Student: The target is a PqqD family protein from Sphingomonadaceae: MSELKLDSIVRRNPEMVSADMDGEMVMMSIEDSAYYGLNAVGSNLWEAMEEPVSVTALCDHVTRNFDIDLATCQSDVMELLTDLRERNLVQLAG

The starting nanobody, numbered sequentially along its chain, is: QVQLQESGGGLVQAGGSLRLSCAASGSLSSILLMGWYRQAPGKEREQVAGITRTGSPLYADSVKGRFTISRDNDTVYLQMNSLKPEDTAVYYCAALEADGDVFVLEPAYWGQGTQVTVSS

Predicted starting complex, target first:
């Protein structure tokens, strides 16, 4: 529906059940009858989205916790958030 | 290849308990999660509980607080307490892998199922 922008505010869907697997998150979606897994960077984002947060703040958070340049971070974060929104794991908050 | 063998199903009165077991064998290195699903007559198969390879559990809301998933090496257990007639179903063990993308975990292997019947 609306496109994600750097100033968009996002949060994780609070109804998702999740568990940690050595720093990688696994989520159970009852609605989709599926399990989803996130790598270390995606898992860091998942934890950071417990409360509403801007995409800019998420990218800043990732660059502080991982050795990744800002341009790559912004591209990867936007791509991941788009996918998570399509799966109803992340929502615009706003 | 992975083989899954369930056991522990049976007939029990409402309020009772059962413990299901799922013994996994074969090449398990690609398995990220082991889970229990159930299917009641006329309904779709649904998630019950899962446990990651590191031992972290996940539960469907309908069983949270009543069921406990655990593992000991390659055997996964489902302790089912305070059983209700609504829990009547065939229970299936599944082993889940990433489907070439670590984003989605798919059941790659299934057991044959074990019947749980809860009478009132």
């Amino acid at each position: 529906m609306s496109e994600l922008k750097l100033d968009s505010i996002v949060r994780r869907n609070p109804e998702m059940v999740s568990a940690d697997m050595d720093g990688e998150m696994v989520m159970m979606s009852i609605e989709d009858s599926a399990y989803y897994g996130l790598n270390a960077v995606g898992s860091n984002l998942w934890e950071a989205m417990e409360e509403p947060v801007s995409v800019t703040a998420l990218c800043d958070h990732v660059t502080r916790n991982f050795d990744i340049d800002l341009a790559t971070c912004q591209s990867d974060v936007m791509e991941l958030l788009t996918d998570l929104r399509e799966r109803n794991l992340v929502q615009l908050a706003g | 290849q992975v083989q899954l063998q369930e056991s522990g199903g049976g007939l029990v009165q409402a309020g009772g308990s059962l413990r299901l077991s799922c013994a996994a064998s074969g090449s398990l290195s690609s398995i990220l999660l082991m889970g229990w699903y159930r299917q009641a007559p006329g309904k779709e198969r649904e998630q019950v509980a899962g446990i990651t390879r590191t031992g972290s559990p996940l539960y469907a809301d309908s069983v949270k607080g009543r069921f406990t998933i655990s593992r000991d090496n390659d055997t996964v257990y489902l302790q089912m307490n305070s059983l209700k007639p609504e829990d009547t179903a065939v229970y299936y063990c599944a082993a889940l892998e990433a489907d070439g993308d670590v984003f989605v975990l798919e059941p790659a292997y299934w057991g044959q199922g074990t019947q749980v019947t809860v009478s009132s």

Tutor: All structures and binding outcomes here are computed predictions, and none has been measured.

Student: What does T52Q/L96V do?

Tutor: It gives a large predicted loss. In the starting design, our template, Thr52 in CDR2 rests against target Met21 and Val26, and Leu96 in CDR3 against target Tyr35. The candidate has no reliable pose, so I can only infer that glutamine is too long or valine too short.

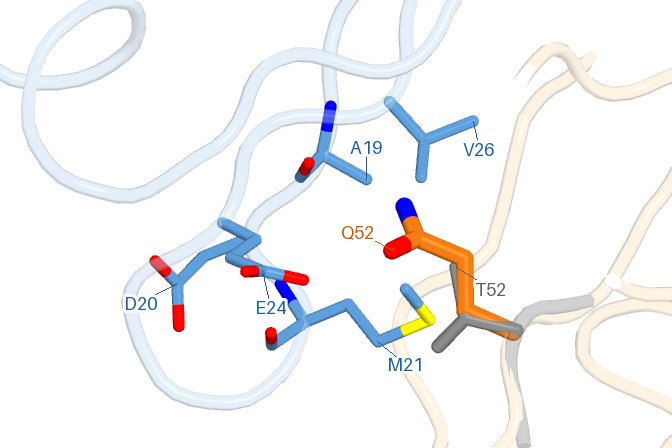
T52Q overlaid on the template's pose near target Met21 and Val26, with old side chains gray, new ones orange and target residues blue. Each close-up shows one of several predicted models, with close polar atoms joined by dashes; the text follows the consensus of the predictions, so the two can differ.

Student: How about L96R/L105I?

Tutor: Another large predicted loss, with no dependable pose. The template's Leu105, also in CDR3, touches target Val26 and Tyr35 and makes a backbone hydrogen bond with Tyr35. Isoleucine keeps its hydrophobic character, whereas Arg96 would bring charge into a nonpolar contact, making it the likelier culprit.

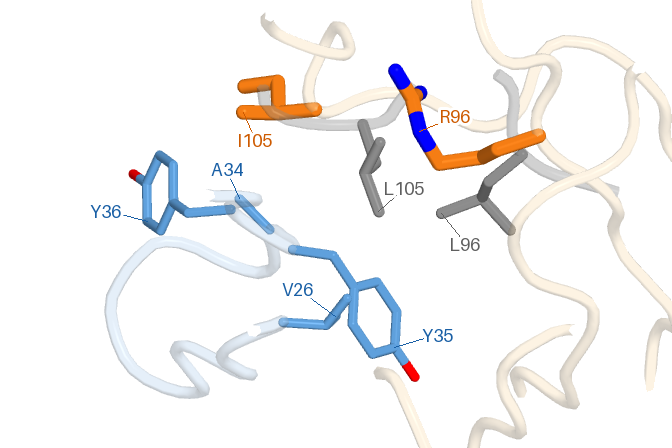
L96R/L105I overlaid on the template's pose near target Val26 and Tyr35.

Student: And G50I/L96K?

Tutor: The predicted loss is large, and the binder's placement is uncertain. Gly50 in CDR2 hydrogen-bonds to target Tyr35 through its backbone. Isoleucine might crowd that close approach, while Lys96 again puts charge beside the ring.

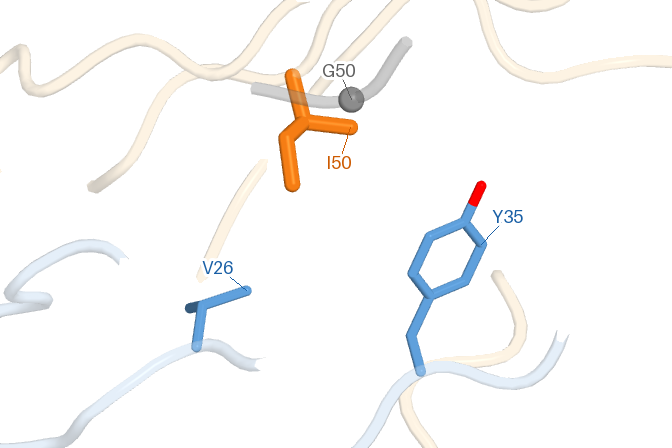
G50I beside target Val26 and Tyr35.

Student: What happens with R53W/L58Y?

Tutor: A large loss is predicted, without a trustworthy pose. In the template's CDR2, Arg53 leans on target Met21, and Leu58 nestles among target Val17, Ser18, Ala19, Met28 and Tyr35. Such a surrounded spot may not fit a tyrosine, though Trp53 could also be responsible.

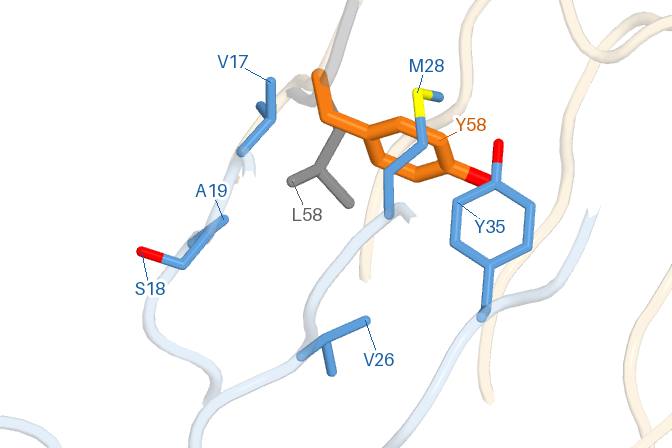
L58Y overlaid on the template's pose among target Val17, Ala19, Met28 and Tyr35.

Student: What about S56T/L96F?

Tutor: Predicted binding is essentially unchanged, so the template stays. Thr56 in CDR2 keeps serine's hydrogen bond to the backbone of target Asp20 and adds contact with target Ala19. Phe96 lies against target Tyr35 as leucine did. Both preserve the original chemistry, which probably explains the tolerance.

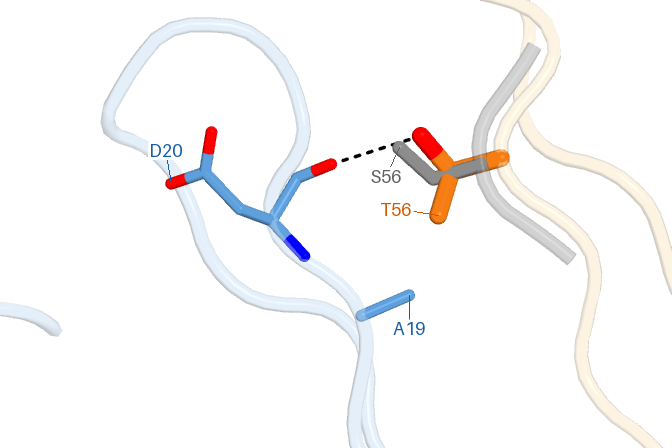
S56T beside target Ala19 and Asp20.

Student: And S56Y/L58Q?

Tutor: That brings a large predicted loss and no clear pose. Tyrosine probably cannot reproduce serine's short reach to the backbone of target Asp20, and glutamine puts a polar amide into Leu58's mostly hydrophobic surroundings.

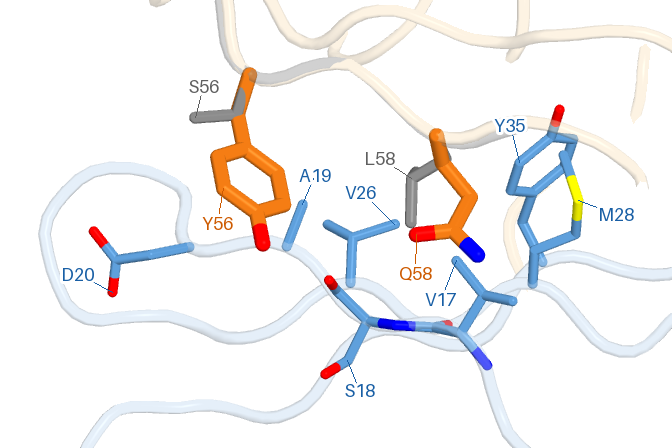
S56Y/L58Q overlaid on the template's pose near target Ala19, Asp20 and Met28.

Student: How does T54S/P57T fare?

Tutor: It shows a predicted loss. In CDR2, Ser54 trades threonine's packing against target Met21 and Asp22 for a hydrogen bond to the backbone of target Asp20. Pro57 only grazed target Ala19, and Thr57 makes no lasting contact. Binder Phe103 also loses touch with target Asp83. Reduced packing or a loop loosened without proline could be the cause.

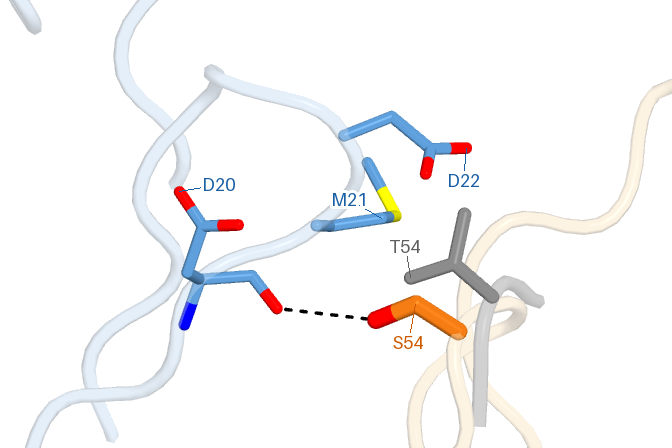
T54S near target Asp20, Met21 and Asp22.

Student: What does L33F/L105Y give?

Tutor: A predicted loss. Phe33 in CDR1 adds target Val26 to leucine's contact with target Tyr35. Tyr105, however, leaves those two residues, hydrogen-bonds to target Glu24, touches Asn39 and shifts its backbone pairing from Tyr35 to Gly37. Binder Gly50 and Thr54 lose contacts too, suggesting that the larger rings force a less favorable seating.

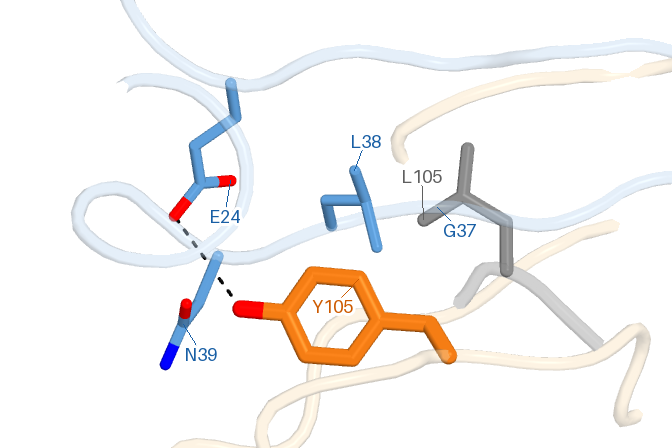
L105Y near target Glu24, Gly37 and Asn39, with the old binder overlaid on the new pose.

Student: And L32K/L105I?

Tutor: This yields a predicted gain and becomes the template. Ile105 retains leucine's packing and backbone bond while also reaching target Tyr36 and Gly37. Its branched shape may suit lying along that strand. Lys32 in CDR1 brushes target Met21, as leucine did, and now also the acidic Glu24. Either change could contribute, and the result points further toward Arg96 as the earlier problem.

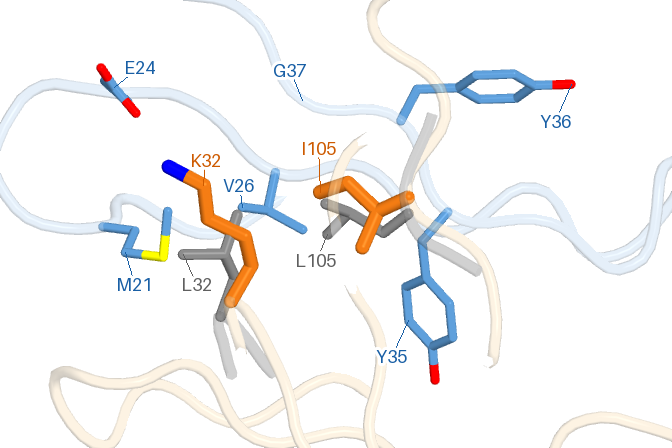
L32K/L105I near target Met21, Glu24, Val26 and Tyr35 to Gly37.

Student: What about G50P/F103Y?

Tutor: The prediction is a large loss, with no settled pose. Phe103 in CDR3 sits against target Tyr36, Asp83, Leu84, Arg87 and Leu89, and pairs its backbone with Gly37. An added hydroxyl may fit poorly there, and proline at 50 removes a backbone NH and may distort the binder's strand.

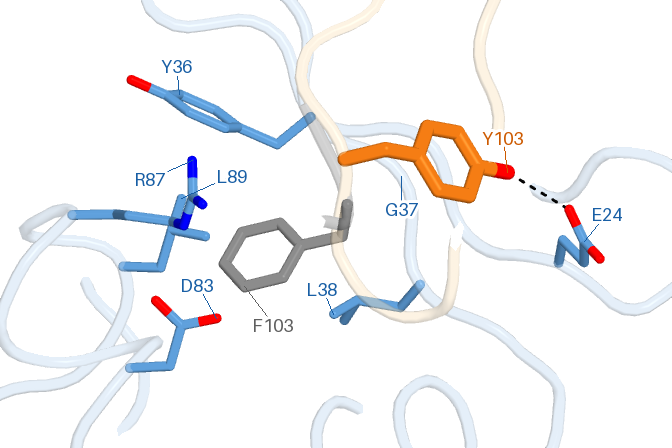
F103Y near target Tyr36, Asp83, Arg87 and Leu89.

Student: How does L58W/Y59K do?

Tutor: It suffers a large predicted loss and lacks a credible pose. Tyr59 in CDR2 only skims target Val17 and Met28, whereas Leu58 fits against the target's Val17 to Ala19 stretch and Tyr35. I suspect tryptophan's bulk more than the lysine.

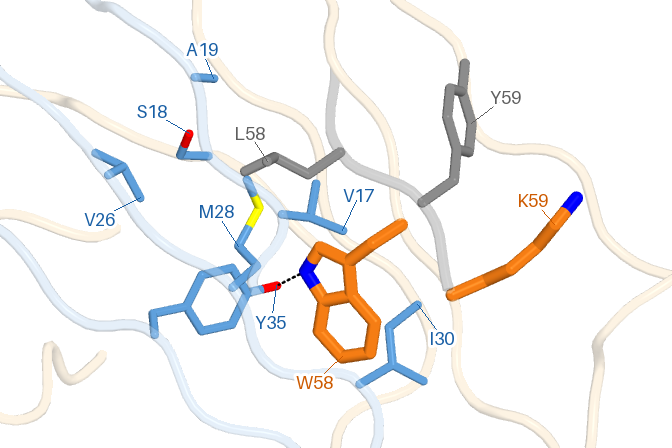
L58W/Y59K near target Val17, Ala19, Met28 and Tyr35.

Student: And A98W/F103I?

Tutor: A predicted gain, and both changes carry forward. Ala98 in CDR3 had no stable contact, but Trp98 spreads over target Met21, Glu24, Gly37 and Leu38. Ile103 gives up target Leu84 and Leu89 while keeping Tyr36, Asp83, Arg87 and the backbone bond to Gly37. Tryptophan covering unused surface is a plausible reason, although neither change appears alone.

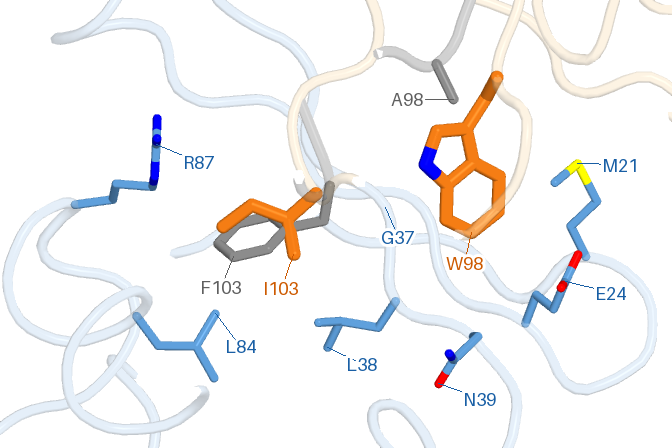
A98W/F103I near target Met21, Glu24, Leu38 and Arg87.

Student: What comes of Y59W/I105W?

Tutor: A large predicted loss, with the pose unresolved. Ile105 lies closely against target Val26 and Tyr35 to Gly37. Tryptophan may be too bulky there, as tyrosine seemed to be, though I cannot exclude an effect of Trp59 at the edge.

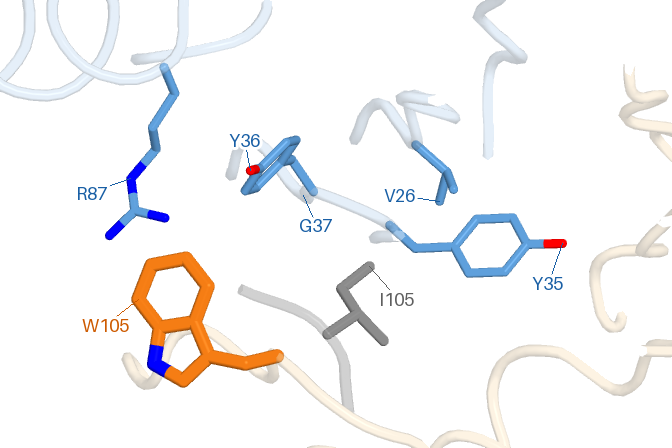
I105W overlaid on the template's pose near target Val26, Tyr35 and Tyr36.

Student: And L96M/I105L?

Tutor: Here too the predicted loss is large. Met96 still touches target Tyr35. Leu105 keeps the backbone bond but loses target Val26 and Gly37, and binder Asp61 parts from target Ile30. That fits a preference for isoleucine at 105, but these modest shifts do not fully explain the size of the drop.

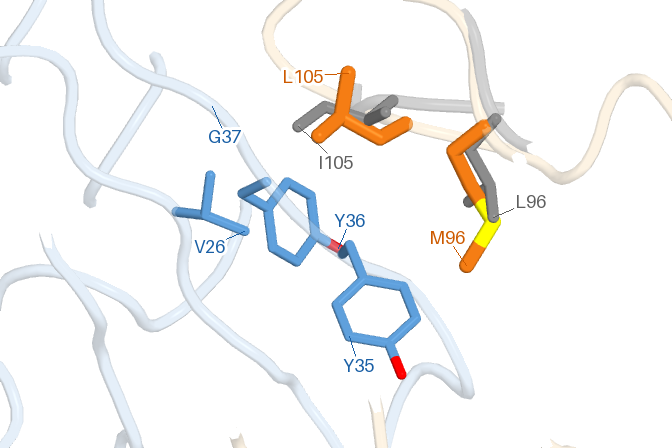
L96M/I105L near target Val26, Tyr35 and Gly37.

Student: What about T52S/G100P?

Tutor: It produces a predicted gain and is the new template. Ser52 keeps target Met21 but releases Val26, and Pro100 in CDR3 just grazes target Asn39, as glycine did. Binder Lys32, Arg53 and Thr54 stop packing against Met21, while Lys32 forms a salt bridge with target Glu24. That charge pair, or a loop stiffened by proline, may explain the gain.

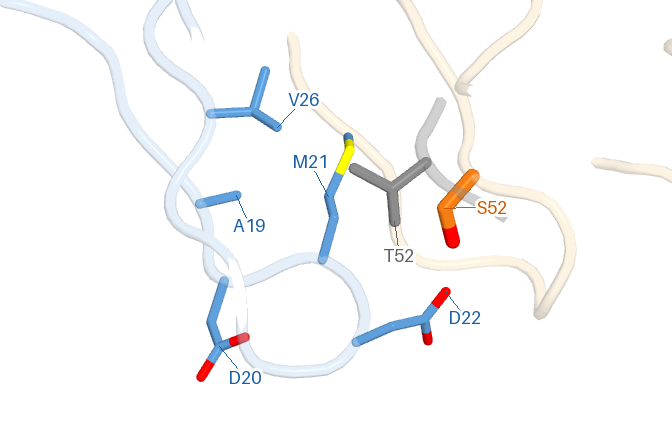
T52S near target Met21 and Val26.

Student: How about S56Y/L58K?

Tutor: A large predicted loss, and no convincing pose. Ser56 now makes only glancing contact with target Asp20 and Met21, while Leu58 also reaches target Met21 and Val26. Burying a lysine among those hydrophobic residues is probably costly, and Tyr56 may add crowding.

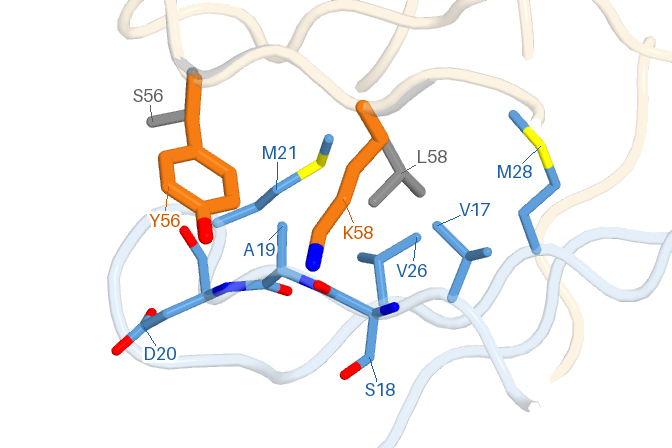
S56Y/L58K overlaid on the template's pose near target Asp20, Met21, Val26 and Met28.

Student: And G50S/Y59Q?

Tutor: The prediction is about level, and the template is kept. Ser50 packs against target Tyr35, which glycine now scarcely touches, but binder Leu58 loses its own contact with that ring. Gln59 skims target Val17 and Met28 as tyrosine did. Position 50 apparently has room for a small side chain, and 59 need not be aromatic.

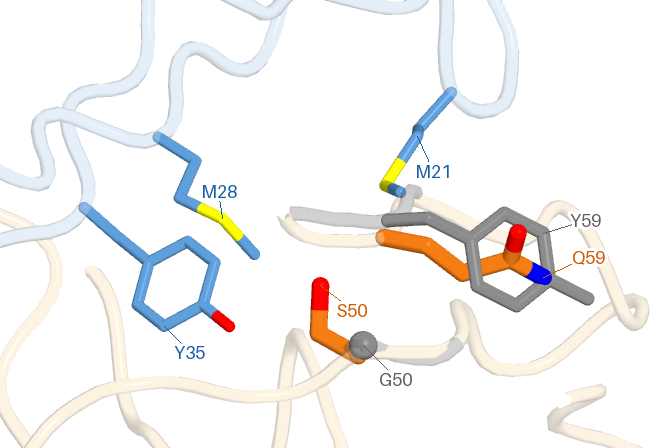
G50S/Y59Q near target Met28 and Tyr35.

Student: What does L58Q/W98Y do?

Tutor: It leads to a large predicted loss, with no firm pose. Glutamine would again put polarity into Leu58's hydrophobic site, and tyrosine offers less surface than Trp98 to target Glu24, Gly37 and Leu38. Both may matter.

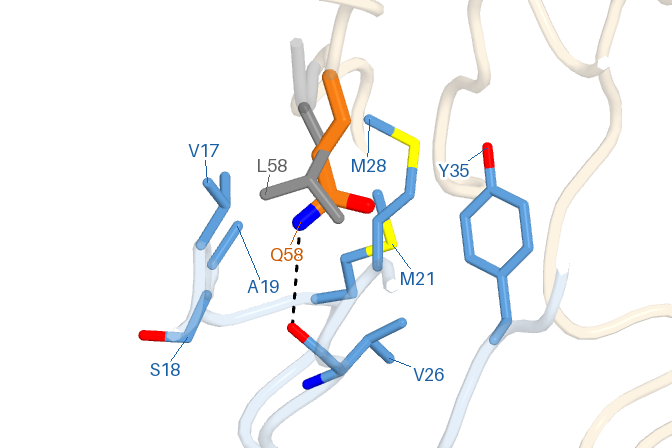
L58Q among target Val17, Met21, Val26, Met28 and Tyr35.

Student: Which design is best overall?

Tutor: The template carrying L32K/T52S/A98W/G100P/F103I/L105I, which has a confidently modelled interface and a large predicted gain over the start: QVQLQESGGGLVQAGGSLRLSCAASGSLSSIKLMGWYRQAPGKEREQVAGISRTGSPLYADSVKGRFTISRDNDTVYLQMNSLKPEDTAVYYCAALEWDPDVIVIEPAYWGQGTQVTVSS

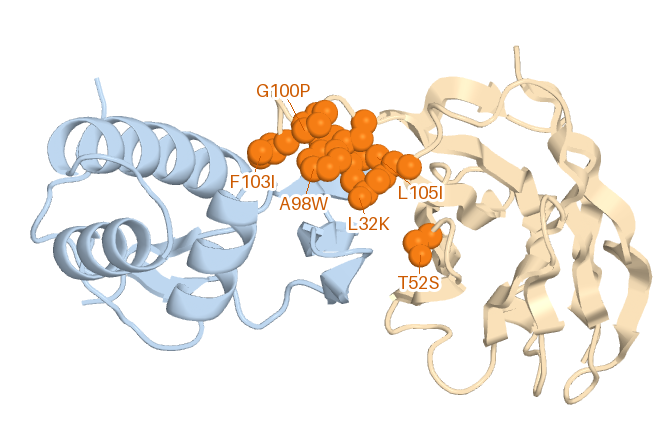
The final complex, with the target pale blue, the binder pale orange and side chains that differ from the start as orange spheres.

Student: So what does this target want from a binder?

Tutor: The predictions favor hydrophobic cover over its strands, centered on target Tyr35. Binder Leu33, Leu58, Leu96 and Ile105 all touch that residue, as does framework Gln47, which also hydrogen-bonds to the backbone of target Ala34. CDR3 pairs its backbone with target Tyr35 and Gly37 through Ile105 and Ile103, while binder Val104 rests on target Tyr36.

The favored side chains are leucine at 58, leucine or phenylalanine at 96, isoleucine at 103 and 105, and tryptophan at 98. Small residues suit 50, 52 and 56. At the rim, binder Lys32 pairs with target Glu24, and binder Thr54 hydrogen-bonds to target Asp22.

The predictions argue against large rings at 56, 58 and 105, polar or charged residues at 58, positive charge at 96, and isoleucine or proline at 50. Every candidate in which Leu58 is replaced shows a large predicted loss. Since all changes come in pairs, each single-position preference remains an inference.